The target is GldH, a gliding motility lipoprotein from Mucilaginibacter pallidiroseus; the sequence used here may be just one domain of it.

Target sequence: MQGCTDPSMVIDDSREVSNHNWSYINRVKFDVKIDDTSKPYNLYLNLRVGGTYKYSNIFILLKQTSANKKKVATTRYEFKLANADGEWLGSGSGNLYSYQLPLRTKYKFPVAGTYHFEIEQNMRDNPLHDVSDVGLRVEKAQ

The binder is a nanobody, numbered sequentially along its chain rather than by an antibody scheme.

Starting design: DVQLQESGGGLVQAGGSLRLSCAASGSIDSFSMLGWWRQAPGKEREFVARIVDNEFKDLADSVKGRFTISIDSAENTLALQMNRLKPEDTAVYYCFAADDSEYWGQGTQVTVSS

Structure prediction before any mutation:
């Protein structure tokens, strides 16, 4: 029970990608309640890929819809997953490598409410093979 | 369901130009991704160009500077302007659209003769 009272964490969730093949239409969706707009927040992409993942990078789209649904923001991010020598930069071993990659740092939400987030793969392959899990972490920033 | 229909393919000499169009039965502005893929004989279908959320345009390295992708909202079409065509551009070109589902057109043949 002690770990469940972390006041900085708002959400830290991941969803397994069906058959580890991530299609464009399989947007990973989260609703995030923001009660305190006086504090900044850090947003991270949670990602797990297998060791046969084809690329050294990944492009994703983060789509953010405010509680009143009047404002939708879409941002494209590129993350390096392996160095030039082909070594994975994620933590783990064997068949899976885990990443927690910064999307927004010290971000201030303009209004309180429930925000809708969608995460979409934006690589040129469809489906994108060997992606195990996709998720979102939101925490209050220090 | 959305239906996509390509037009504008044909035979052209190297160095020439073609303009492909893709008509949609639904509103073309409603898709989160619109694009063109192509397939040459004996090869896998490959990416050519796309527009993501009516904002981000991507082109394959092999066509950058030669091809332009655009949306004509008034005509409800996606267009691919292909300039300085090379024999290597010979392929069937497919229109692609995605929102909550993925839609493909039937393809239009582009043949570039030397």
């Amino acid at each position: 029970m002690q770990g469940c009272t972390d006041p900085s964490m708002v959400i830290d969730d991941s969803r397994e990608v069906s058959n580890h093949n991530w299609s464009y239409i399989n947007r990973v969706k989260f609703d995030v309640k923001i009660d305190d707009t006086s504090k900044p927040y850090n947003l991270y992409l949670n990602l797990r890929v297998g060791g046969t993942y084809k690329y050294s990078n990944i492009f994703i789209l983060l789509k953010q819809t405010s509680a009143n649904k009047k404002k939708v923001a879409t941002t494209r991010y590129e993350f390096k997953l392996a160095n030039a020598d082909g070594e994975w930069l994620g933590s783990g071993s064997g068949n899976l490598y885990s990443y927690q990659l910064p999307l927004r740092t010290k971000y201030k939400f303009p209004v309180a409410g429930t925000y809708h987030f969608e995460i979409e793969q934006n690589m040129r392959d469809n489906p994108l093979h060997d992606v195990s899990d996709v998720g979102l972490r939101v925490e209050k920033a220090q | 369901d959305v239906q996509l229909q390509e037009s504008g393919g044909g035979l052209v000499q190297a160095g020439g130009s073609l303009r492909l169009s893709c008509a949609a039965s639904g509103s073309i502005d409603s898709f989160s991704m619109l694009g063109w893929w192509r397939q040459a004989p004996g090869k896998e279908r490959e990416f050519v160009a796309r527009i993501v959320d009516n904002e981000f345009k991507d082109l394959a390295d092999s066509v950058k500077g030669r091809f332009t992708i655009s949306i004509d909202s008034a005509e409800n079409t996606l267009a691919l302007q292909m300039n300085r065509l090379k024999p290597e551009d010979t392929a069937v070109y497919y229109c692609f659209a995605a929102d909550d589902s993925e839609y493909w057109g039937q393809g239009t043949q582009v043949t570039v003769s030397s």

The site on the target combines strand residues, including Leu61 and Arg76, with two loop segments, one bearing Tyr24, Ile25 and Arg27 and the other Asn122, Met123, Arg124 and Asn126. All structures and binding outcomes here are computed predictions, not measurements. Each design is made from the best one so far, the incumbent, and compared with it.

## Design 1

How does D58S change affinity for the target?

Result: It probably lowers it sharply. The binder's Asp58, in CDR2, forms a salt bridge with the target's Arg76. Serine is shorter and uncharged, and the variant has no reliable modelled pose, which suggests that the charge pairing matters. The starting design remains the incumbent.

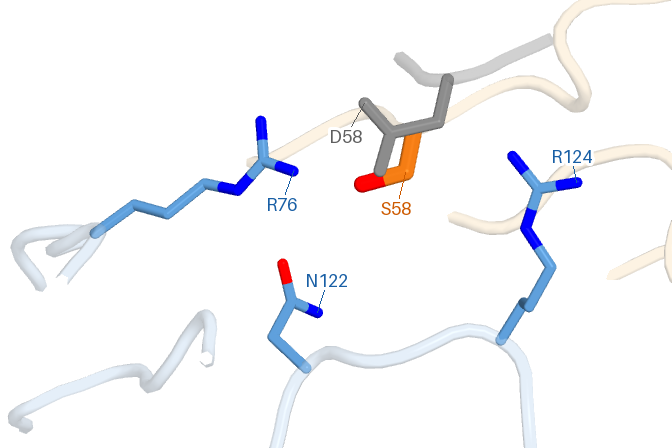
D58S near the target's Arg76, Asn122 and Arg124, with the old side chain gray, the new one orange and target residues blue. Dashes in these pictures mark polar contacts in a single prediction; the text goes by what most predictions agree on, which may be fewer bonds.

## Design 2

What consequence does R50T+E102W have for binding?

Result: Predicted binding becomes much weaker, and both swaps are discarded. The binder's Arg50, in CDR2, hydrogen-bonds to the target's Tyr24 and Asn122 and to the backbone of Asn122 and Met123. Glu102, in CDR3, rests against the target's Ile25 and hydrogen-bonds to Asn126. No dependable pose emerges, and this design alone cannot assign the blame.

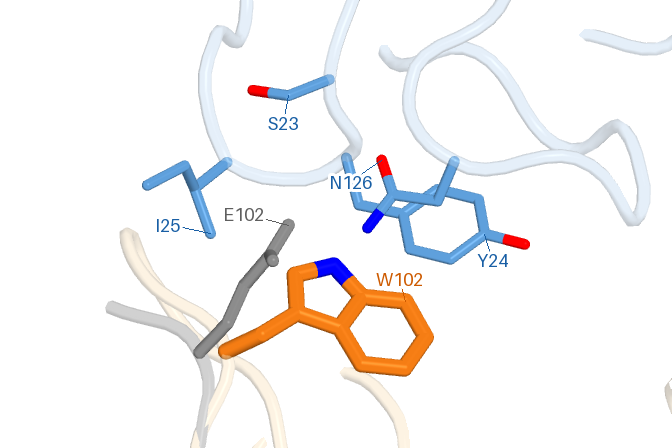
E102W, laid onto the incumbent's pose, beside the target's Tyr24, Ile25 and Asn126.

## Design 3

Would the D99G variant bind less well than the incumbent?

Result: No, it is predicted to bind better, and it becomes the incumbent. CDR3 position 99 hydrogen-bonds to the target's Arg27 through its backbone, which glycine does too. Glycine's flexibility may help the loop settle, though the contacts don't explain the gain: the binder's Trp37 leaves Tyr24, and Arg50 gives up bonds to Tyr24 and the Asn122 side chain.

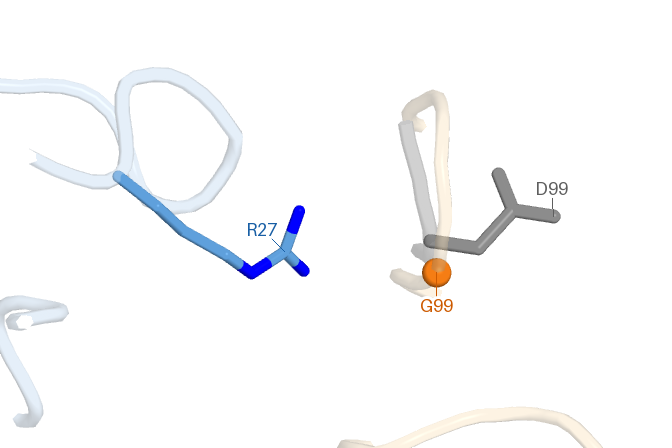
D99G beside the target's Arg27.

## Design 4

Would you keep the N54G+F56Y variant or drop it?

Result: Either way, as predicted binding hardly shifts; the incumbent stays. CDR2 position 54 makes no lasting contact as asparagine or glycine. The binder's Phe56 lies against the target's Arg76, while tyrosine holds no steady contact here, at no apparent net cost.

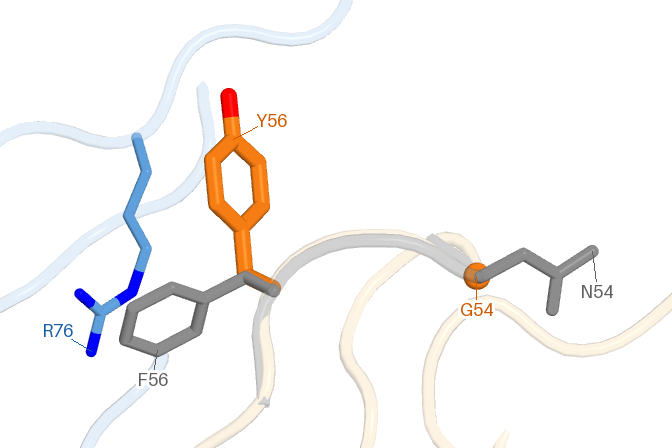
N54G+F56Y near the target's Arg76.

## Design 5

Is the interaction likely to be reinforced by E102D?

Result: No, it is likely to be badly undermined, so Glu102 stays. Aspartate keeps the charge but is one carbon shorter, and the variant finds no convincing pose. Reach may be what lets glutamate lie along the target's Ile25 and bond to Asn126.

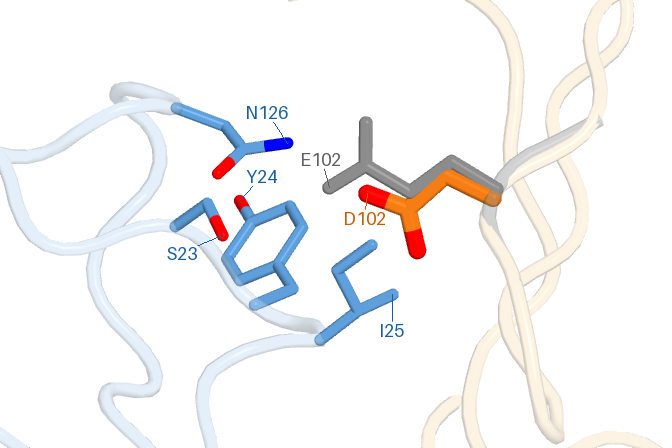
E102D, laid onto the incumbent's pose, beside the target's Tyr24, Ile25 and Asn126.

## Design 6

Is R50S+E102D a help, a hindrance or neither?

Result: A large hindrance in the prediction, and it is dropped. Serine probably cannot span the distance that the binder's Arg50 covers to the backbone of the target's Asn122 and Met123. But E102D already leaves the pose uncertain by itself, so the cost of losing Arg50 remains unknown.

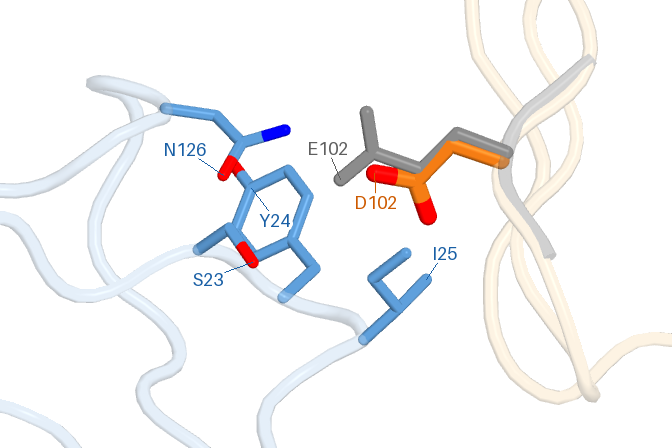
E102D from the paired swap, laid onto the incumbent's pose near the target's Ile25 and Asn126.

## Design 7

How does E102M change affinity for the target?

Result: It probably leaves it about unchanged, and the incumbent stands. Methionine keeps the contact with the target's Ile25 but not the hydrogen bond to Asn126, while the binder's Asp100 picks up a salt bridge with Arg27. A long, flexible side chain seems to matter more at position 102 than a charge.

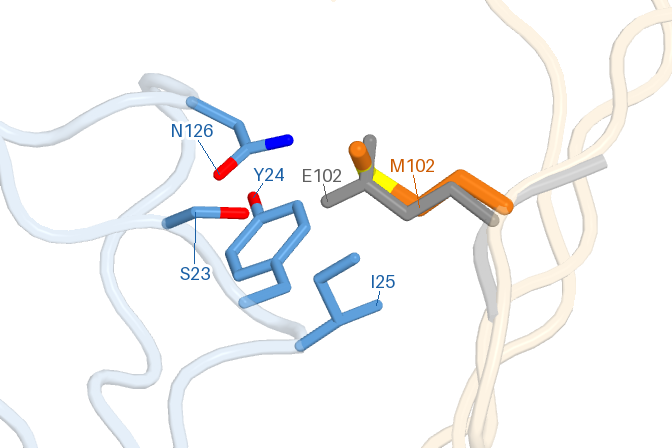
E102M beside the target's Tyr24, Ile25 and Asn126.

## Design 8

What consequence does D58Y have for binding?

Result: Predicted binding becomes much weaker, so Asp58 is retained. In this incumbent it pairs with the target's Arg124 rather than Arg76. Tyrosine, like serine, yields no trustworthy pose. With both a small and a large neutral residue faring poorly, this spot near the target's arginines appears to need a negative charge.

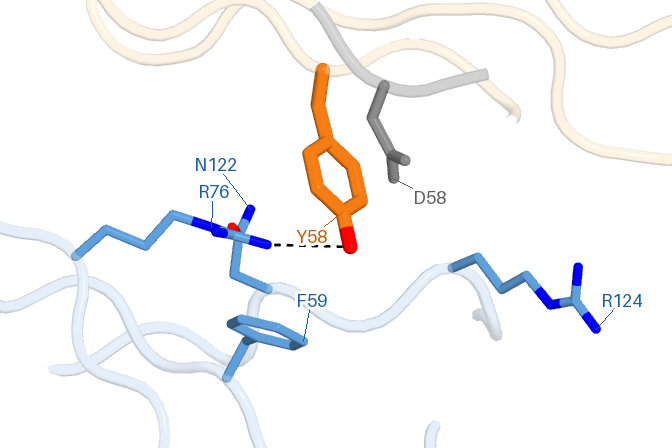
D58Y among the target's Phe59, Arg76, Asn122 and Arg124.

## Design 9

Would the F56V+G99S variant bind less well than the incumbent?

Result: Yes, it is predicted to bind less well and is set aside. Valine only grazes the target's Arg76, where Phe56 lay against it, while Ser99 keeps the backbone bond to Arg27. New links from the binder's Arg50 to Tyr24 and from Asp58 to Arg76 don't compensate. Either swap could be responsible.

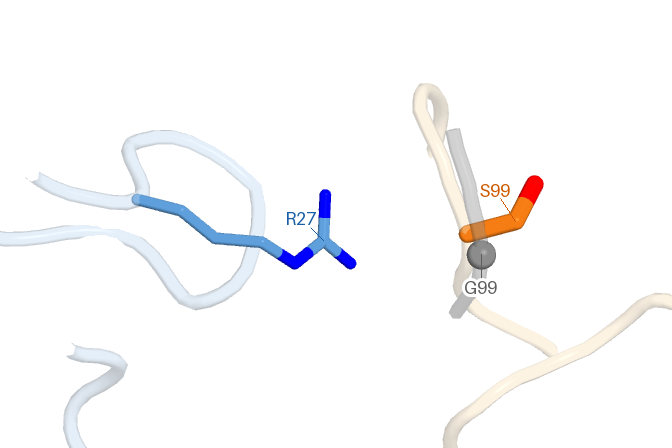
G99S beside the target's Arg27.

## Design 10

Would you keep the F96H variant or drop it?

Result: Drop it; predicted binding suffers greatly. The binder's Phe96, in CDR3, sits against the target's Tyr24. Histidine offers a smaller, more polar ring, and no pose can be assigned with confidence. The contact may depend on a nonpolar aromatic surface.

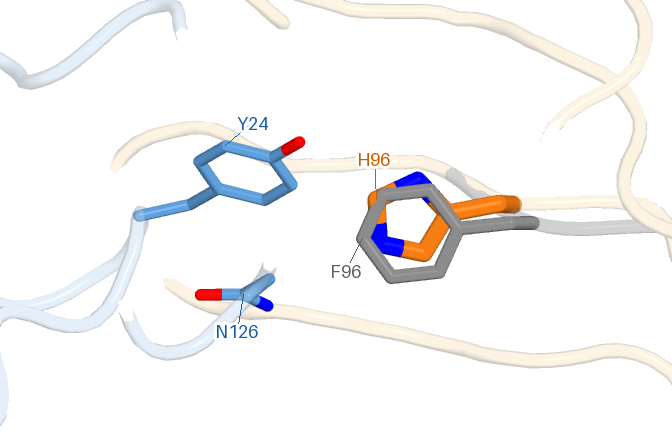
F96H near the target's Tyr24 and Asn126.

## Design 11

Is the interaction likely to be reinforced by F96W+G99A?

Result: No, it is likely to be severely undermined, and neither swap is kept. Tryptophan may be too bulky for Phe96's place against the target's Tyr24, or alanine may restrict the backbone that bonds to Arg27. The pose is unreliable, and the effects cannot be separated.

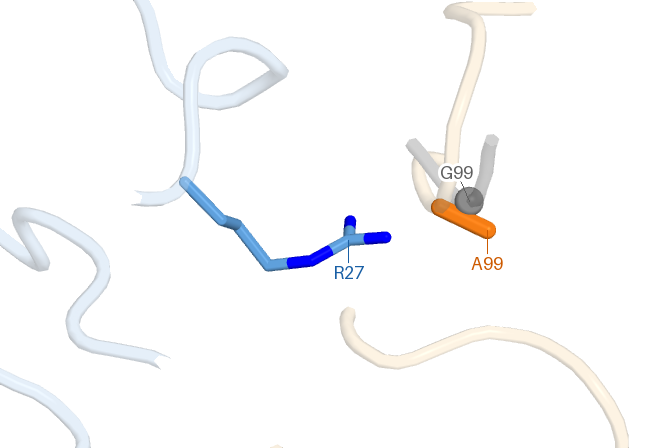
G99A near the target's Arg27.

## Design 12

What is your verdict on F96R: help, hindrance or neither?

Result: A major predicted hindrance, so Phe96 stays. Arginine replaces the ring that meets the target's Tyr24 with a flexible, charged chain, and no credible pose results. As with histidine, a polar side chain seems ill suited here.

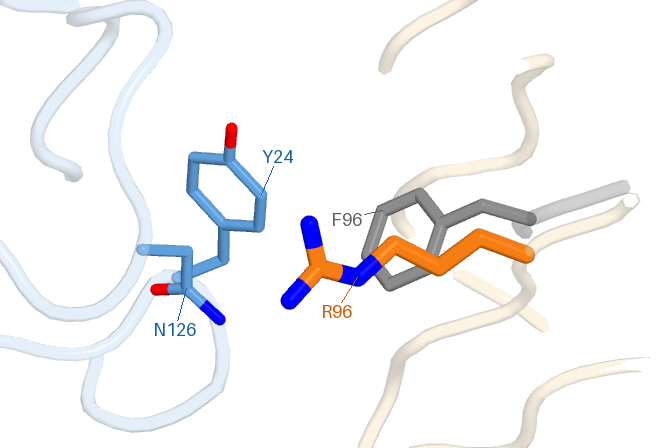
F96R near the target's Tyr24 and Asn126.

## Design 13

How does L59Y change affinity for the target?

Result: It probably lowers it, and the binder keeps Leu59. This CDR2 position hydrogen-bonds to the target's Arg124 through its backbone, with either leucine or tyrosine. The contacts therefore don't account for the decline.

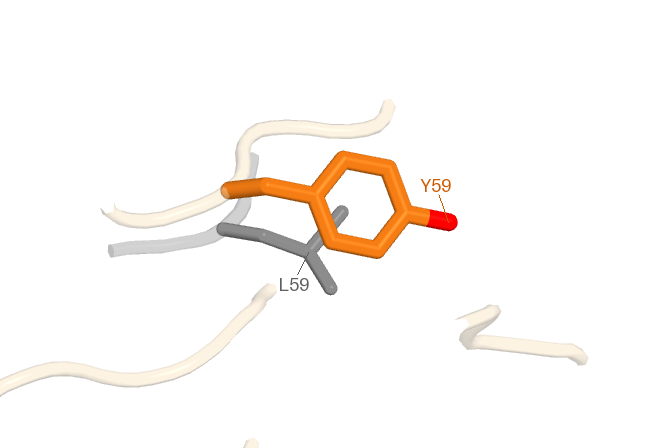
L59Y, with no target residue close enough to be drawn.

## Design 14

What consequence does E102W have for binding?

Result: Predicted binding becomes far weaker, and the swap is rejected. With Arg50 intact, tryptophan alone is enough to leave the pose in doubt. The space beside the target's Ile25 and Asn126 accepts glutamate or methionine, so a broad, rigid ring probably fits it poorly.

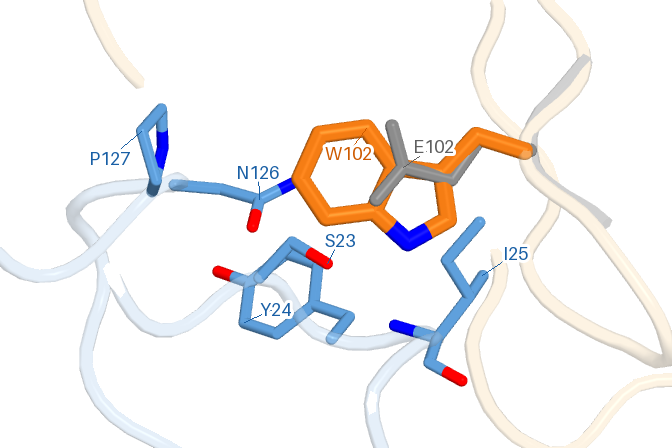
E102W, laid onto the incumbent's pose, near the target's Tyr24, Ile25, Asn126 and Pro127.

## Design 15

Would the A98L variant bind less well than the incumbent?

Result: No, it is expected to bind better, and it takes over as incumbent, carrying D99G along. The binder's Ala98, in CDR3, merely brushes the target's Arg27. Leucine reaches Tyr24, plausibly burying more of the ring that Phe96 already touches.

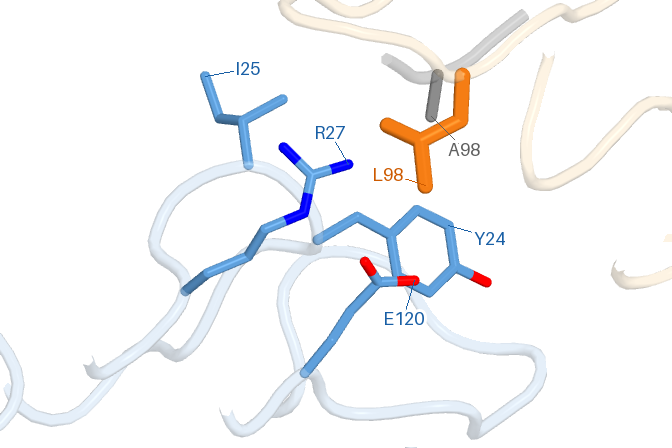
A98L among the target's Tyr24, Ile25, Arg27 and Glu120.

## Design 16

Would you keep the F56D variant or drop it?

Result: Drop it; predicted binding suffers. An acid might seem a natural partner for the target's Arg76, but Asp56 hardly reaches it and forms no salt bridge. A ring's broad face appears to suit this spot better. The binder's Lys64 no longer sits near the like-charged Arg124, but that does not offset the loss.

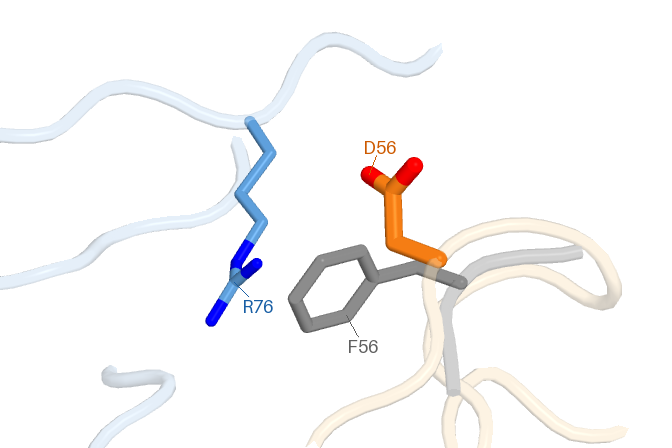
F56D near the target's Arg76.

## Design 17

Is the interaction likely to be reinforced by K57T?

Result: Yes, likely reinforced, and this is the new incumbent. Neither residue at CDR2 position 57 holds a steady contact with the target, so the effect looks indirect. The binder's Asp53 gains a salt bridge with Lys63, Arg50 gains a hydrogen bond to Asn122, and Asp58 switches from Arg124 to Arg76. Leu59 loses its backbone bond to Arg124, and Lys64 is no longer close to that arginine. Removing a positive charge near this basic surface may help.

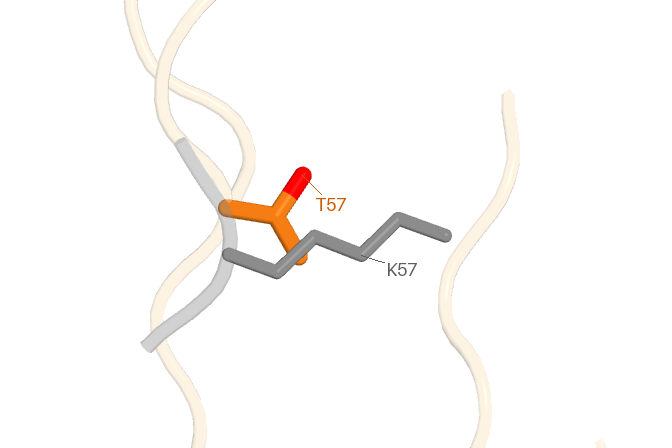
K57T, with no target residue close enough to be drawn.

## Design 18

Is D53A+F56Y a help, a hindrance or neither?

Result: A predicted help, and both swaps are kept. In CDR2, Ala53 gives up the salt bridge with the target's Lys63 and only skims Thr74, while Tyr56 lies against Arg76 as phenylalanine did. The binder's Ser32 gains a hydrogen bond to Glu120, Val52 settles against Asn122, Asp58 returns to Arg124, and Arg50 loses its regained bond to Asn122. The gain may reflect this reseating, and neither swap can take sole credit.

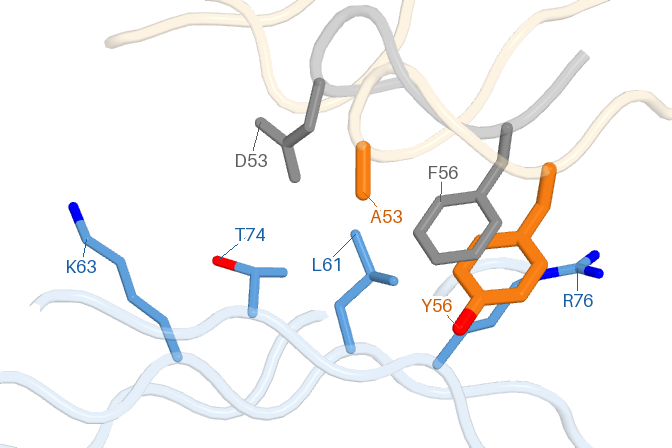
D53A+F56Y near the target's Leu61, Lys63, Thr74 and Arg76.

## What the target wants

The best design overall is design 18, carrying D53A+F56Y+K57T+A98L+D99G. Its modelled interface is confident, and it is predicted to bind far better than the starting design.

Final sequence: DVQLQESGGGLVQAGGSLRLSCAASGSIDSFSMLGWWRQAPGKEREFVARIVANEYTDLADSVKGRFTISIDSAENTLALQMNRLKPEDTAVYYCFALGDSEYWGQGTQVTVSS

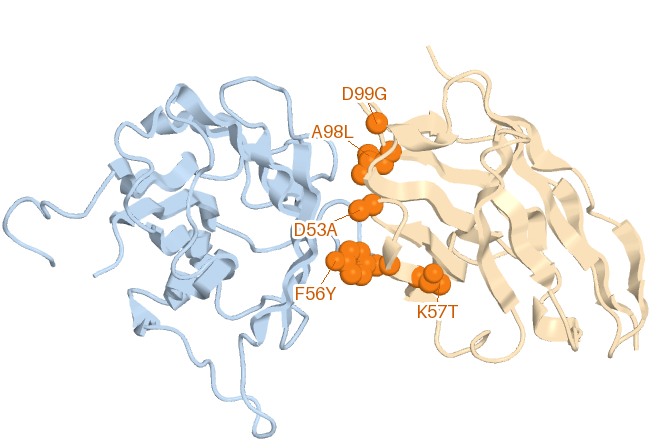
The whole final complex, with the target pale blue, the binder pale orange and the side chains that differ from the start as orange spheres.

The predictions favor nonpolar cover for the target's Tyr24, supplied by the binder's Phe96 and Leu98 alongside Met33. Position 99 meets Arg27 through its backbone and does best as glycine among the variants tried. Position 102 suits a long, flexible side chain against Ile25, either glutamate or methionine.

In CDR2, they favor aspartate at 58 to pair with the target's Arg76 or Arg124, an aromatic ring at 56 against Arg76, and threonine over lysine at 57. The salt bridge from position 53 appears dispensable. The binder's Arg50 bonds to the backbone of Asn122 and Met123, and Phe47 rests on Arg124, though neither is tested alone.

The predictions argue against serine or tyrosine at 58, histidine or arginine at 96, aspartate or tryptophan at 102, aspartate at 56 and tyrosine at 59.